# Tuning a minibinder against an Imm-5-like protein

The target is an Imm-5-like domain-containing protein from Candidatus Scalindua sp., and the sequence used here may be a single domain of it. Its binding site is mostly helical, lined with alanines, larger aliphatic residues and aromatic rings, with charged side chains among them.

Target sequence: MKKQIKKLKKLDPCVEAIEWLKDQDNRQQAWNDCGRGDWMLWLLGKQSGPPEGKKRKLLVLACCECAKLSLKYVKKGEKKPLIAIETAEKWVNGEATINEVRTAYAYAYASAASAAYASAAYAGVLKECADIVIKHYPEAPKL

Starting binder, 64 residues: MTRAERRRLDRLADQVPDPLVLFMRRVFRLLSPSPEDDPEAYREFAAAERRLRAYLERYLERQR

Modelled complex:
Amino acid sequence: MKKQIKKLKKLDPCVEAIEWLKDQDNRQQAWNDCGRGDWMLWLLGKQSGPPEGKKRKLLVLACCECAKLSLKYVKKGEKKPLIAIETAEKWVNGEATINEVRTAYAYAYASAASAAYASAAYAGVLKECADIVIKHYPEAPKL
Amino acid sequence: MTRAERRRLDRLADQVPDPLVLFMRRVFRLLSPSPEDDPEAYREFAAAERRLRAYLERYLERQR
Repeated sequence: MKKQIKKLKKLDPCVEAIEWLKDQDNRQQAWNDCGRGDWMLWLLGKQSGPPEGKKRKLLVLACCECAKLSLKYVKKGEKKPLIAIETAEKWVNGEATINEVRTAYAYAYASAASAAYASAAYAGVLKECADIVIKHYPEAPKL
Repeated sequence: MTRAERRRLDRLADQVPDPLVLFMRRVFRLLSPSPEDDPEAYREFAAAERRLRAYLERYLERQR
């Protein structure tokens, strides 16, 4: 793992991820066993190409699937997070402009003040997200 | 938004245990406009990120 960690450090990763990786056997095993979907999406983002390219659009869909895991914790009646996610999906399908997605996400941020989501569910959501990432990206990204 | 401001926002977001904000922010960053290609969209994104920073700062204050 030392060579992989040296390469990853050039991307300015979270210190916690580096410390976790020190105890892993190899790149593919670490990917398969990672319970942190946020770390995995971050790494995929570094390699996702231009903003409106096919690789970027596929990654946006995976991120949307992960974000949907938290919709059940959103305050009843609050639709802005769902609208933002759906608008991003529409953009991937050519049914919305990138600026429409940007506007919808800006509004969802403003309503995130109701985001008192249970911290006890946090680790479980990150693990479910890791499973979603593995479903779409079964091979560990090469550094 | 400057590189330093973005790093500060990243540090604040890492302290908030809110997976919806975390993953929506991933999408937001994937959609970031270039200031050279679309300066108006860049300004709108920067304003939205400043609002998120204000929210995260208030959230962390309420936790103390």

The binder's second helix lies along this site, with F23 reaching target L41, C66 and L126, and L31 reaching target W91, I98 and V101. Its third helix meets the target from R102 to A113.

Every structure and outcome here is computed, and none comes from a laboratory measurement. Each design mutates the parent sequence, meaning the best binder so far, and is compared with it.

## 1. M24->I

Here's the takeaway for M24->I: predicted binding holds steady. In the binder's second helix, isoleucine keeps methionine's contacts with target P81, Y105 and A108 and adds Y109. Either hydrophobic side chain seems to serve, and the parent sequence keeps M24.

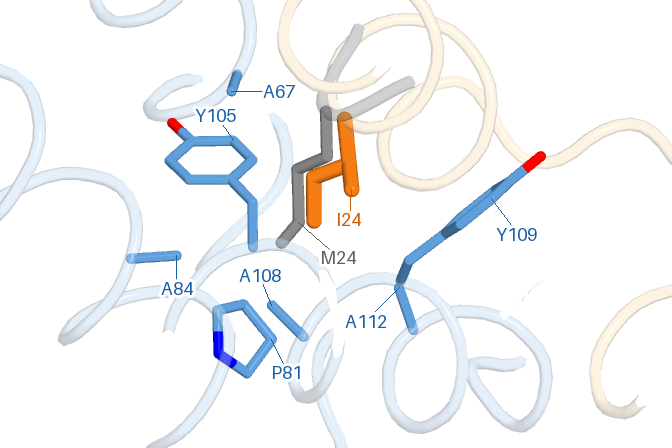
M24->I near target P81, Y105, A108 and Y109, with the old side chain gray, the new one orange and target residues blue. In every panel, a dashed line is a polar contact in that particular model; only those that persist from model to model count as bonds in the text.

## 2. F28->M and D38->Y

Per the model, F28->M with D38->Y probably lowers affinity. F28, in the second helix, rests against target Y105 and Y109, while the binder's loop residue D38 only grazes target N99 and R102. The variant cannot be placed reliably, and neither mutation can be blamed alone.

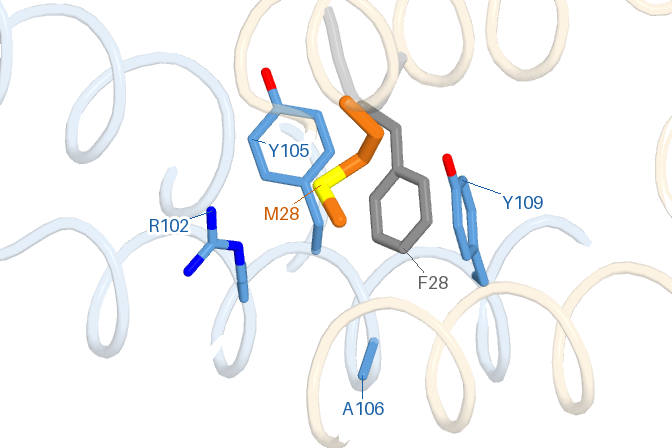
F28->M near target R102, Y105 and Y109.

## 3. D18->E

After D18->E, the binder is predicted to bind more loosely. D18 sits in the loop before the second helix, against target Y117. Glutamate keeps the charge and adds length, which may fit poorly here, but its position is too uncertain to tell.

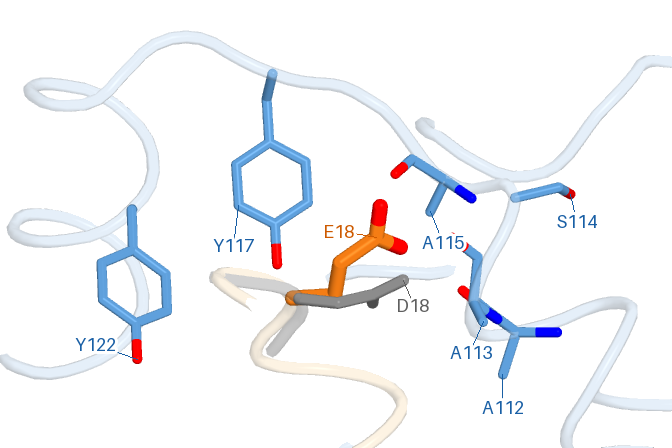
D18->E near target A112, Y117 and Y122.

## 4. F28->H

Of the parent sequence and the F28->H variant, the better predicted binder is the variant, by a wide margin. Histidine preserves the packing against target Y105 and Y109 and adds a hydrogen bond to Y109. A flat ring that also offers a polar partner appears well suited to these tyrosines. Binder R26 also reaches target C63, and this design becomes the parent sequence.

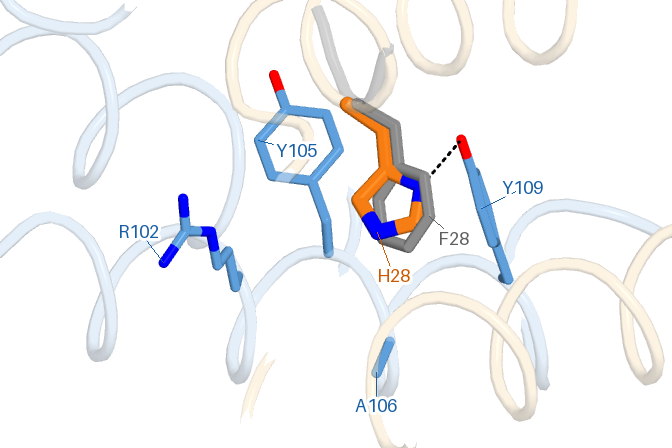
F28->H near target Y105 and Y109.

## 5. P33->I

The takeaway for P33->I is that predicted binding deteriorates sharply. P33 lies against target R102 in the loop after the second helix, and the variant has no dependable modelled placement. Proline restricts the backbone, so replacing it may unsettle this turn.

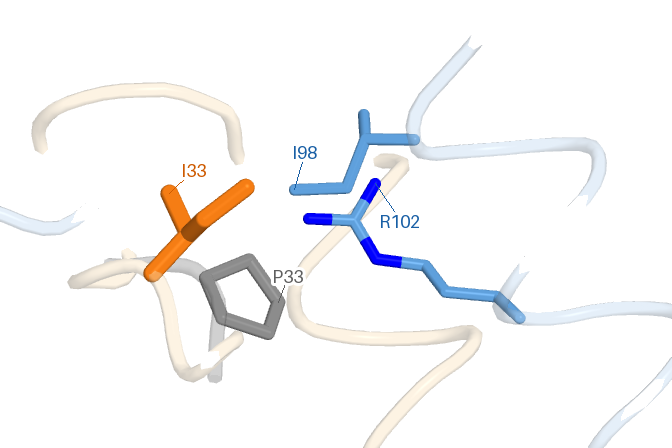
P33->I near target I98 and R102.

## 6. Y55->F

According to the model, Y55->F probably lowers affinity. In the third helix, Y55 touches target A113 and hydrogen-bonds to its backbone. Phenylalanine keeps the packing but lacks the hydroxyl for that bond, a plausible cost that new contacts from binder V21 do not offset.

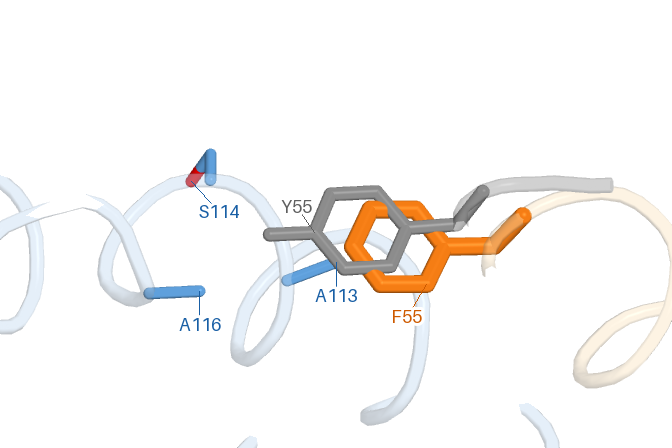
Y55->F near target A113 and S114.

## 7. D18->F and L20->R

After D18->F and L20->R, the binder is expected to bind far more loosely. Position 18 hardly meets the target with either side chain. At position 20, early in the second helix, leucine touches target S70 and P81, while arginine keeps only P81. Putting a charge at this packing position may be costly, though the two effects cannot be separated.

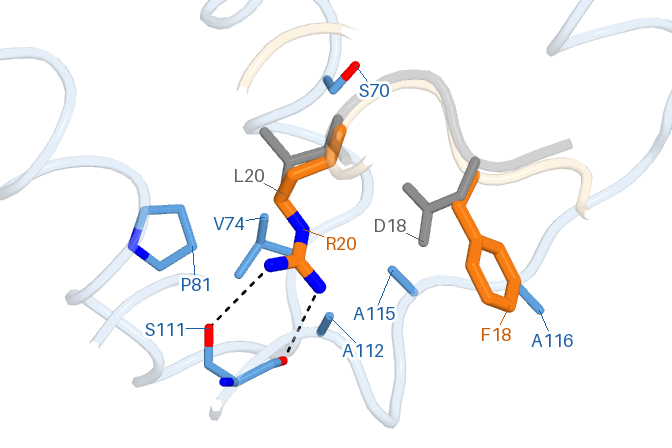
L20->R and D18->F near target S70, P81, A112 and A115.

## 8. P33->W

Between the parent sequence and the P33->W variant, the parent sequence is predicted to bind better. Tryptophan still touches target R102, but binder L31 loses its backbone hydrogen bond to that residue, and binder R26 loses target W42 and C63. As with isoleucine, the loop may need proline's shape more than extra hydrophobic bulk.

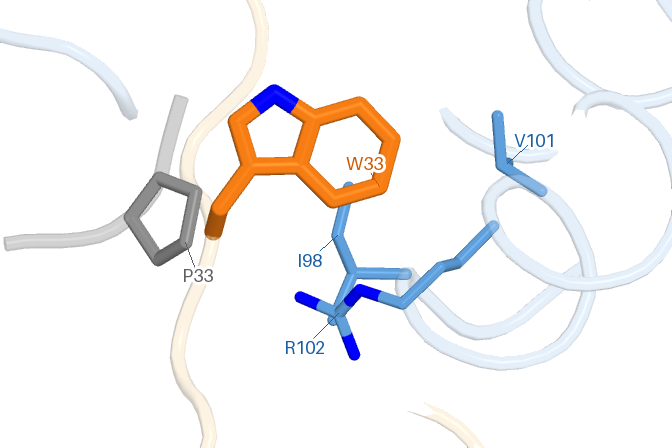
P33->W near target I98, V101 and R102.

## 9. V27->L

For V27->L, the takeaway is a steep drop in predicted binding. Midway along the second helix, valine contacts target C63 and Y105. Leucine adds V60 and C64, while binder R26 loses C63. More contacts need not mean a better fit, and the longer side chain may crowd this pocket.

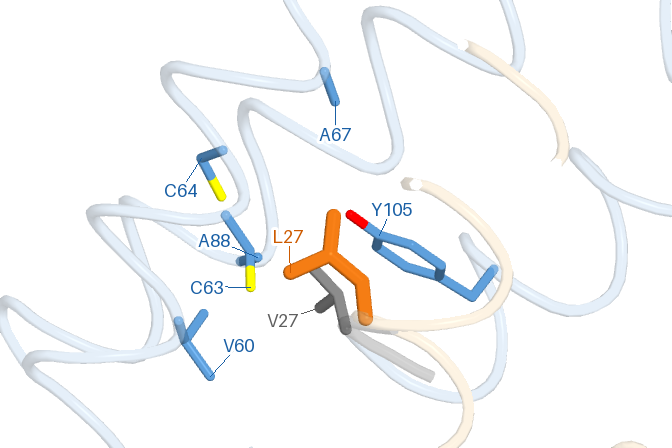
V27->L near target V60, C63, C64 and Y105.

## 10. R26->Y and A48->Y

Per the model, R26->Y with A48->Y probably reduces affinity. In the second helix, position 26 trades target W42 and C63 for L41 and D38, including a hydrogen bond to the D38 backbone. In the third, Y48 keeps target A106 and adds R102. Binder H28 loses its hydrogen bond to target Y109, which could explain the decline, but either mutation might cause that.

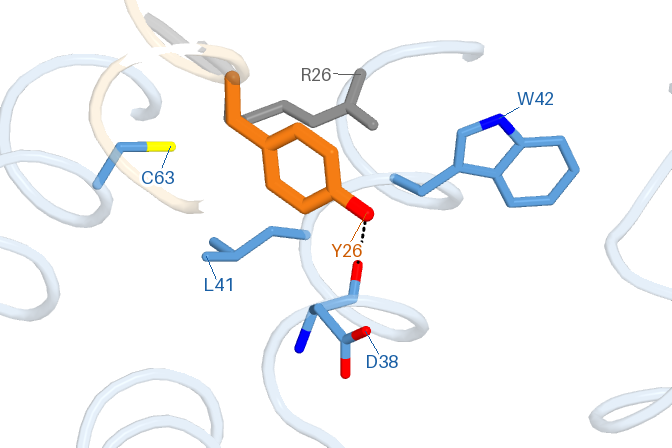
R26->Y near target D38, L41, W42 and C63.

## 11. H28->M

After H28->M, the binder is predicted to bind much more weakly. Methionine still touches target Y105 and Y109 and adds R102, but gives up both the ring and the side-chain hydrogen bond to Y109. Hydrophobic contact alone seems a poor substitute for histidine here.

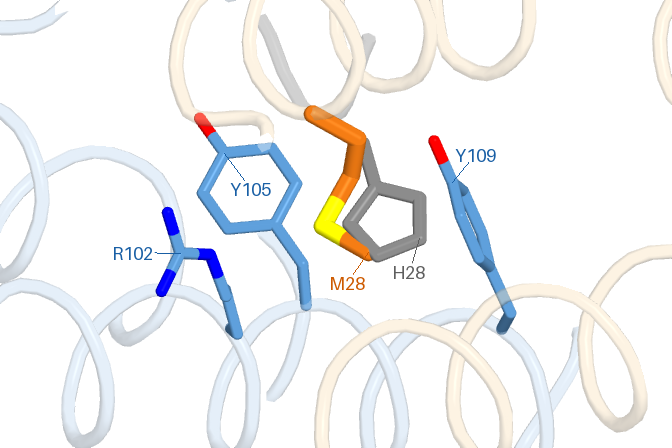
H28->M near target R102, Y105 and Y109.

## 12. L52->V

Of the parent sequence and the L52->V variant, the model favors the parent sequence. Both side chains reach target Y109 from the third helix, but with valine, binder H28 loses its hydrogen bond to that tyrosine. Leucine's greater length may help hold Y109 in position.

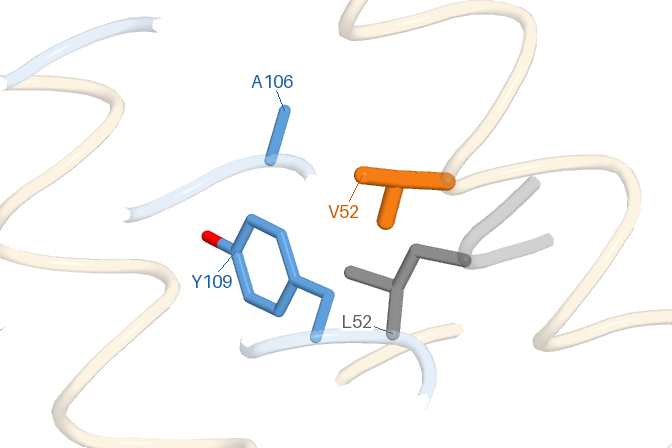
L52->V near target A106 and Y109.

## 13. R26->K

Here's the takeaway for R26->K: modelled binding stays about the same. Lysine leaves target W42 and C63 for L41 and D38, hydrogen-bonding to the D38 backbone. Either long, positive side chain appears acceptable near this acidic residue, and the parent sequence keeps R26.

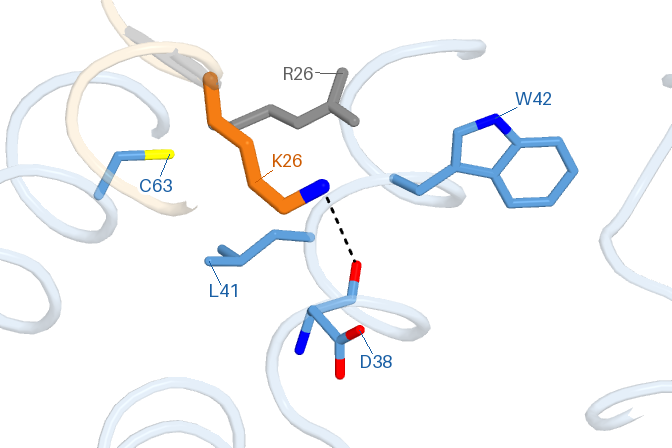
R26->K near target D38, L41, W42 and C63.

## 14. R51->E

The model suggests that R51->E probably lowers affinity. From the third helix, arginine only brushes target A106 and glutamate only brushes A110, so direct contacts explain little. Binder H28 again loses its bond to target Y109, hinting at an indirect effect of the charge reversal.

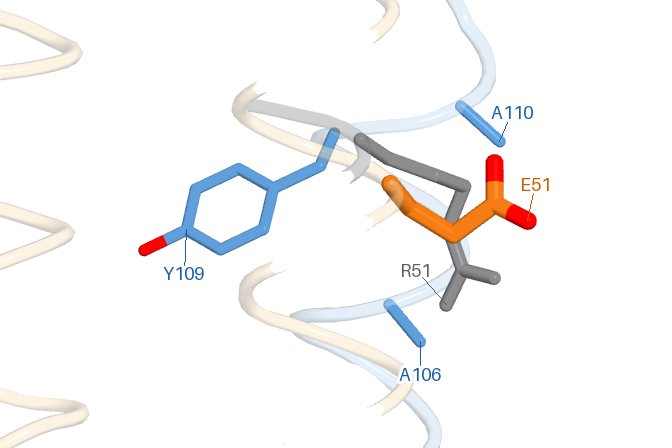
R51->E near target A106, Y109 and A110.

## 15. R51->Y and Y55->F

With R51->Y and Y55->F, the binder is expected to bind far more loosely. Y51 settles against target A110, while F55 again forfeits the hydrogen bond to the target's A113 backbone. The predicted loss exceeds that of Y55->F alone, suggesting that replacing R51 adds a cost despite the new packing.

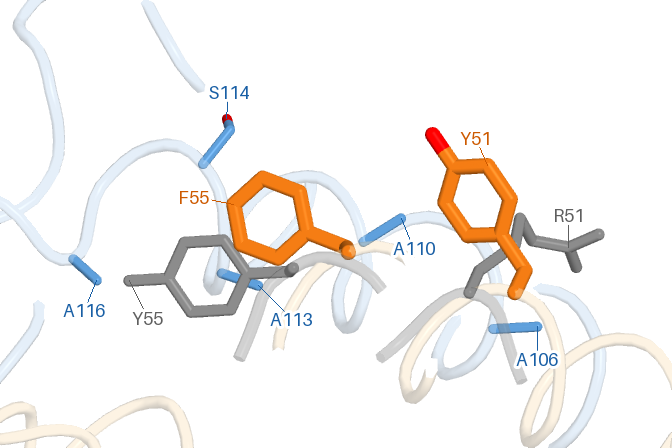
Y55->F and R51->Y near target A106, A110 and A113.

## 16. M24->R

Of the parent sequence and the M24->R variant, the parent sequence is expected to bind far better. Methionine lies against target P81 and Y105, whereas the arginine variant finds no trustworthy arrangement. Since isoleucine is tolerated, this nonpolar patch probably resists a charged group.

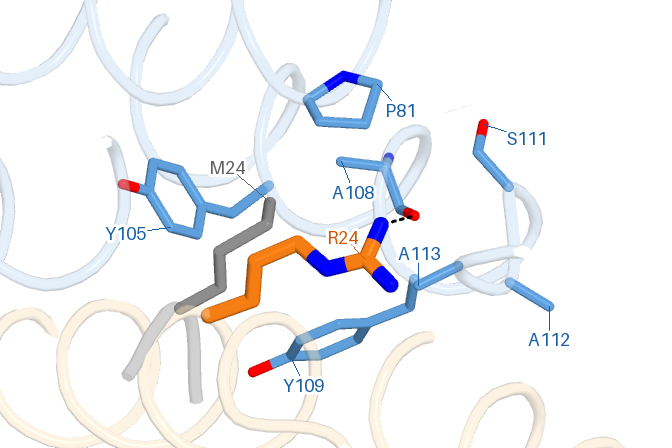
M24->R near target P81, Y105 and A108.

## 17. D18->N

The takeaway for D18->N is that predicted binding improves. In the parent sequence, aspartate only skims target A113, A115 and Y122. Asparagine is similar in size but neutral, and can donate a hydrogen bond, which aspartate and glutamate normally cannot. It bonds to the backbone of target A112 and touches Y117. Nearby, binder L20 gains a backbone hydrogen bond to target Y117, and binder V21 meets target A112 and A113. This design becomes the parent sequence.

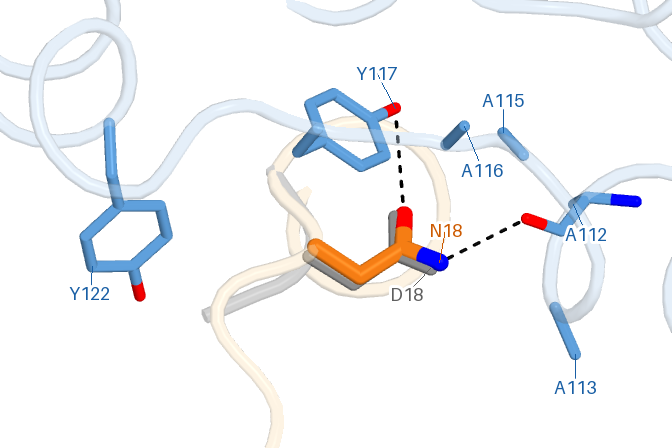
D18->N near target A112, A113, Y117 and Y122.

## 18. P19->D

Per the model, P19->D probably lowers affinity a great deal. Proline starts the second helix, nestled against target Y117, Y122 and V125. The variant's placement is uncertain, but a carboxylate is plausibly a poor replacement for a nonpolar ring among these side chains.

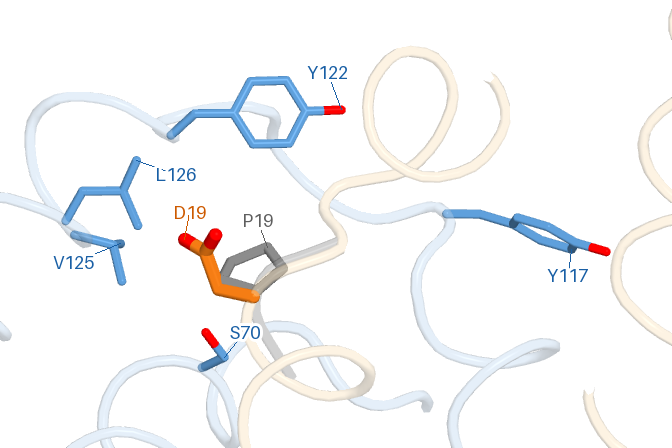
P19->D near target Y117, Y122 and V125.

## 19. P17->R and V27->T

After P17->R and V27->T, the binder is predicted to bind tighter. In the loop before the second helix, arginine keeps proline's contact with target Y122. Threonine, close to valine in size, keeps target Y105 and trades C63 for V60. Binder D14 also gains a salt bridge with target R36. Neither mutation is tested alone, so the gain belongs to the pair, and both carry forward.

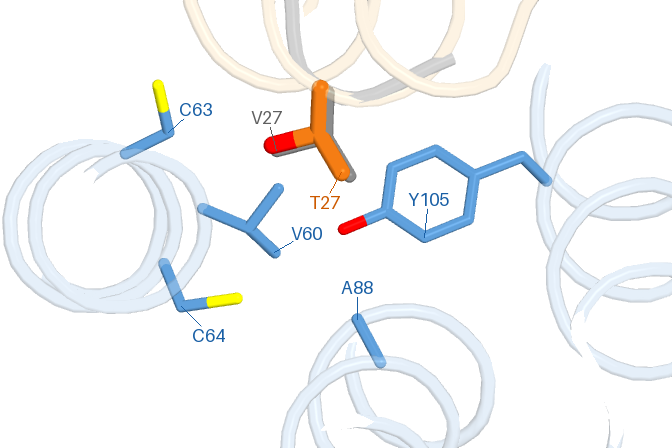
V27->T near target V60, C63 and Y105.

## What this target wants

The best design carries P17->R, D18->N, V27->T and F28->H. Its modelled interface is confident, and it is predicted to bind far better than the starting binder.

Final sequence: MTRAERRRLDRLADQVRNPLVLFMRRTHRLLSPSPEDDPEAYREFAAAERRLRAYLERYLERQR

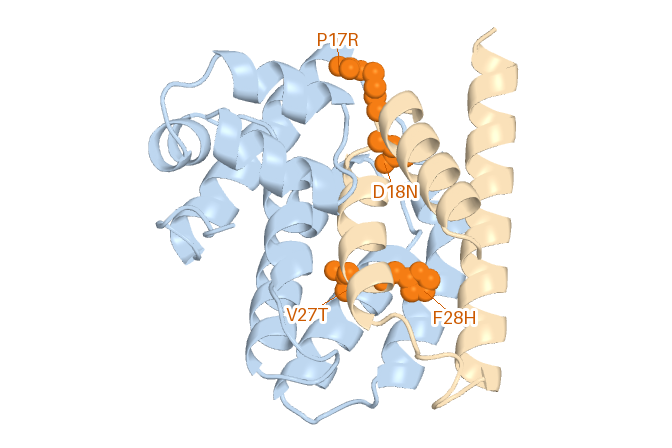
The final complex, with the target pale blue, the binder pale orange and the side chains that differ from the start as orange spheres.

The predictions favor a largely hydrophobic second helix, with P19, L20 and methionine or isoleucine at 24. F23, L30 and L31 also pack into the site, though no design varies them. Position 27 appears to need a compact side chain, and position 26 accepts arginine or lysine.

Around that core, the model prefers well-placed polar groups: histidine at 28 to bond with target Y109, and asparagine at 18 to bond with the target's A112 backbone. Arginine at 17 is supported only together with threonine at 27. P33, R51, L52 and Y55 each outperform their tested replacements, although the final model no longer shows Y55's hydrogen bond.

The predictions argue against aspartate at 19, arginine at 24, leucine at 27, methionine at 28 and losing the proline at 33, as well as changes that disturb the bond between binder H28 and target Y109.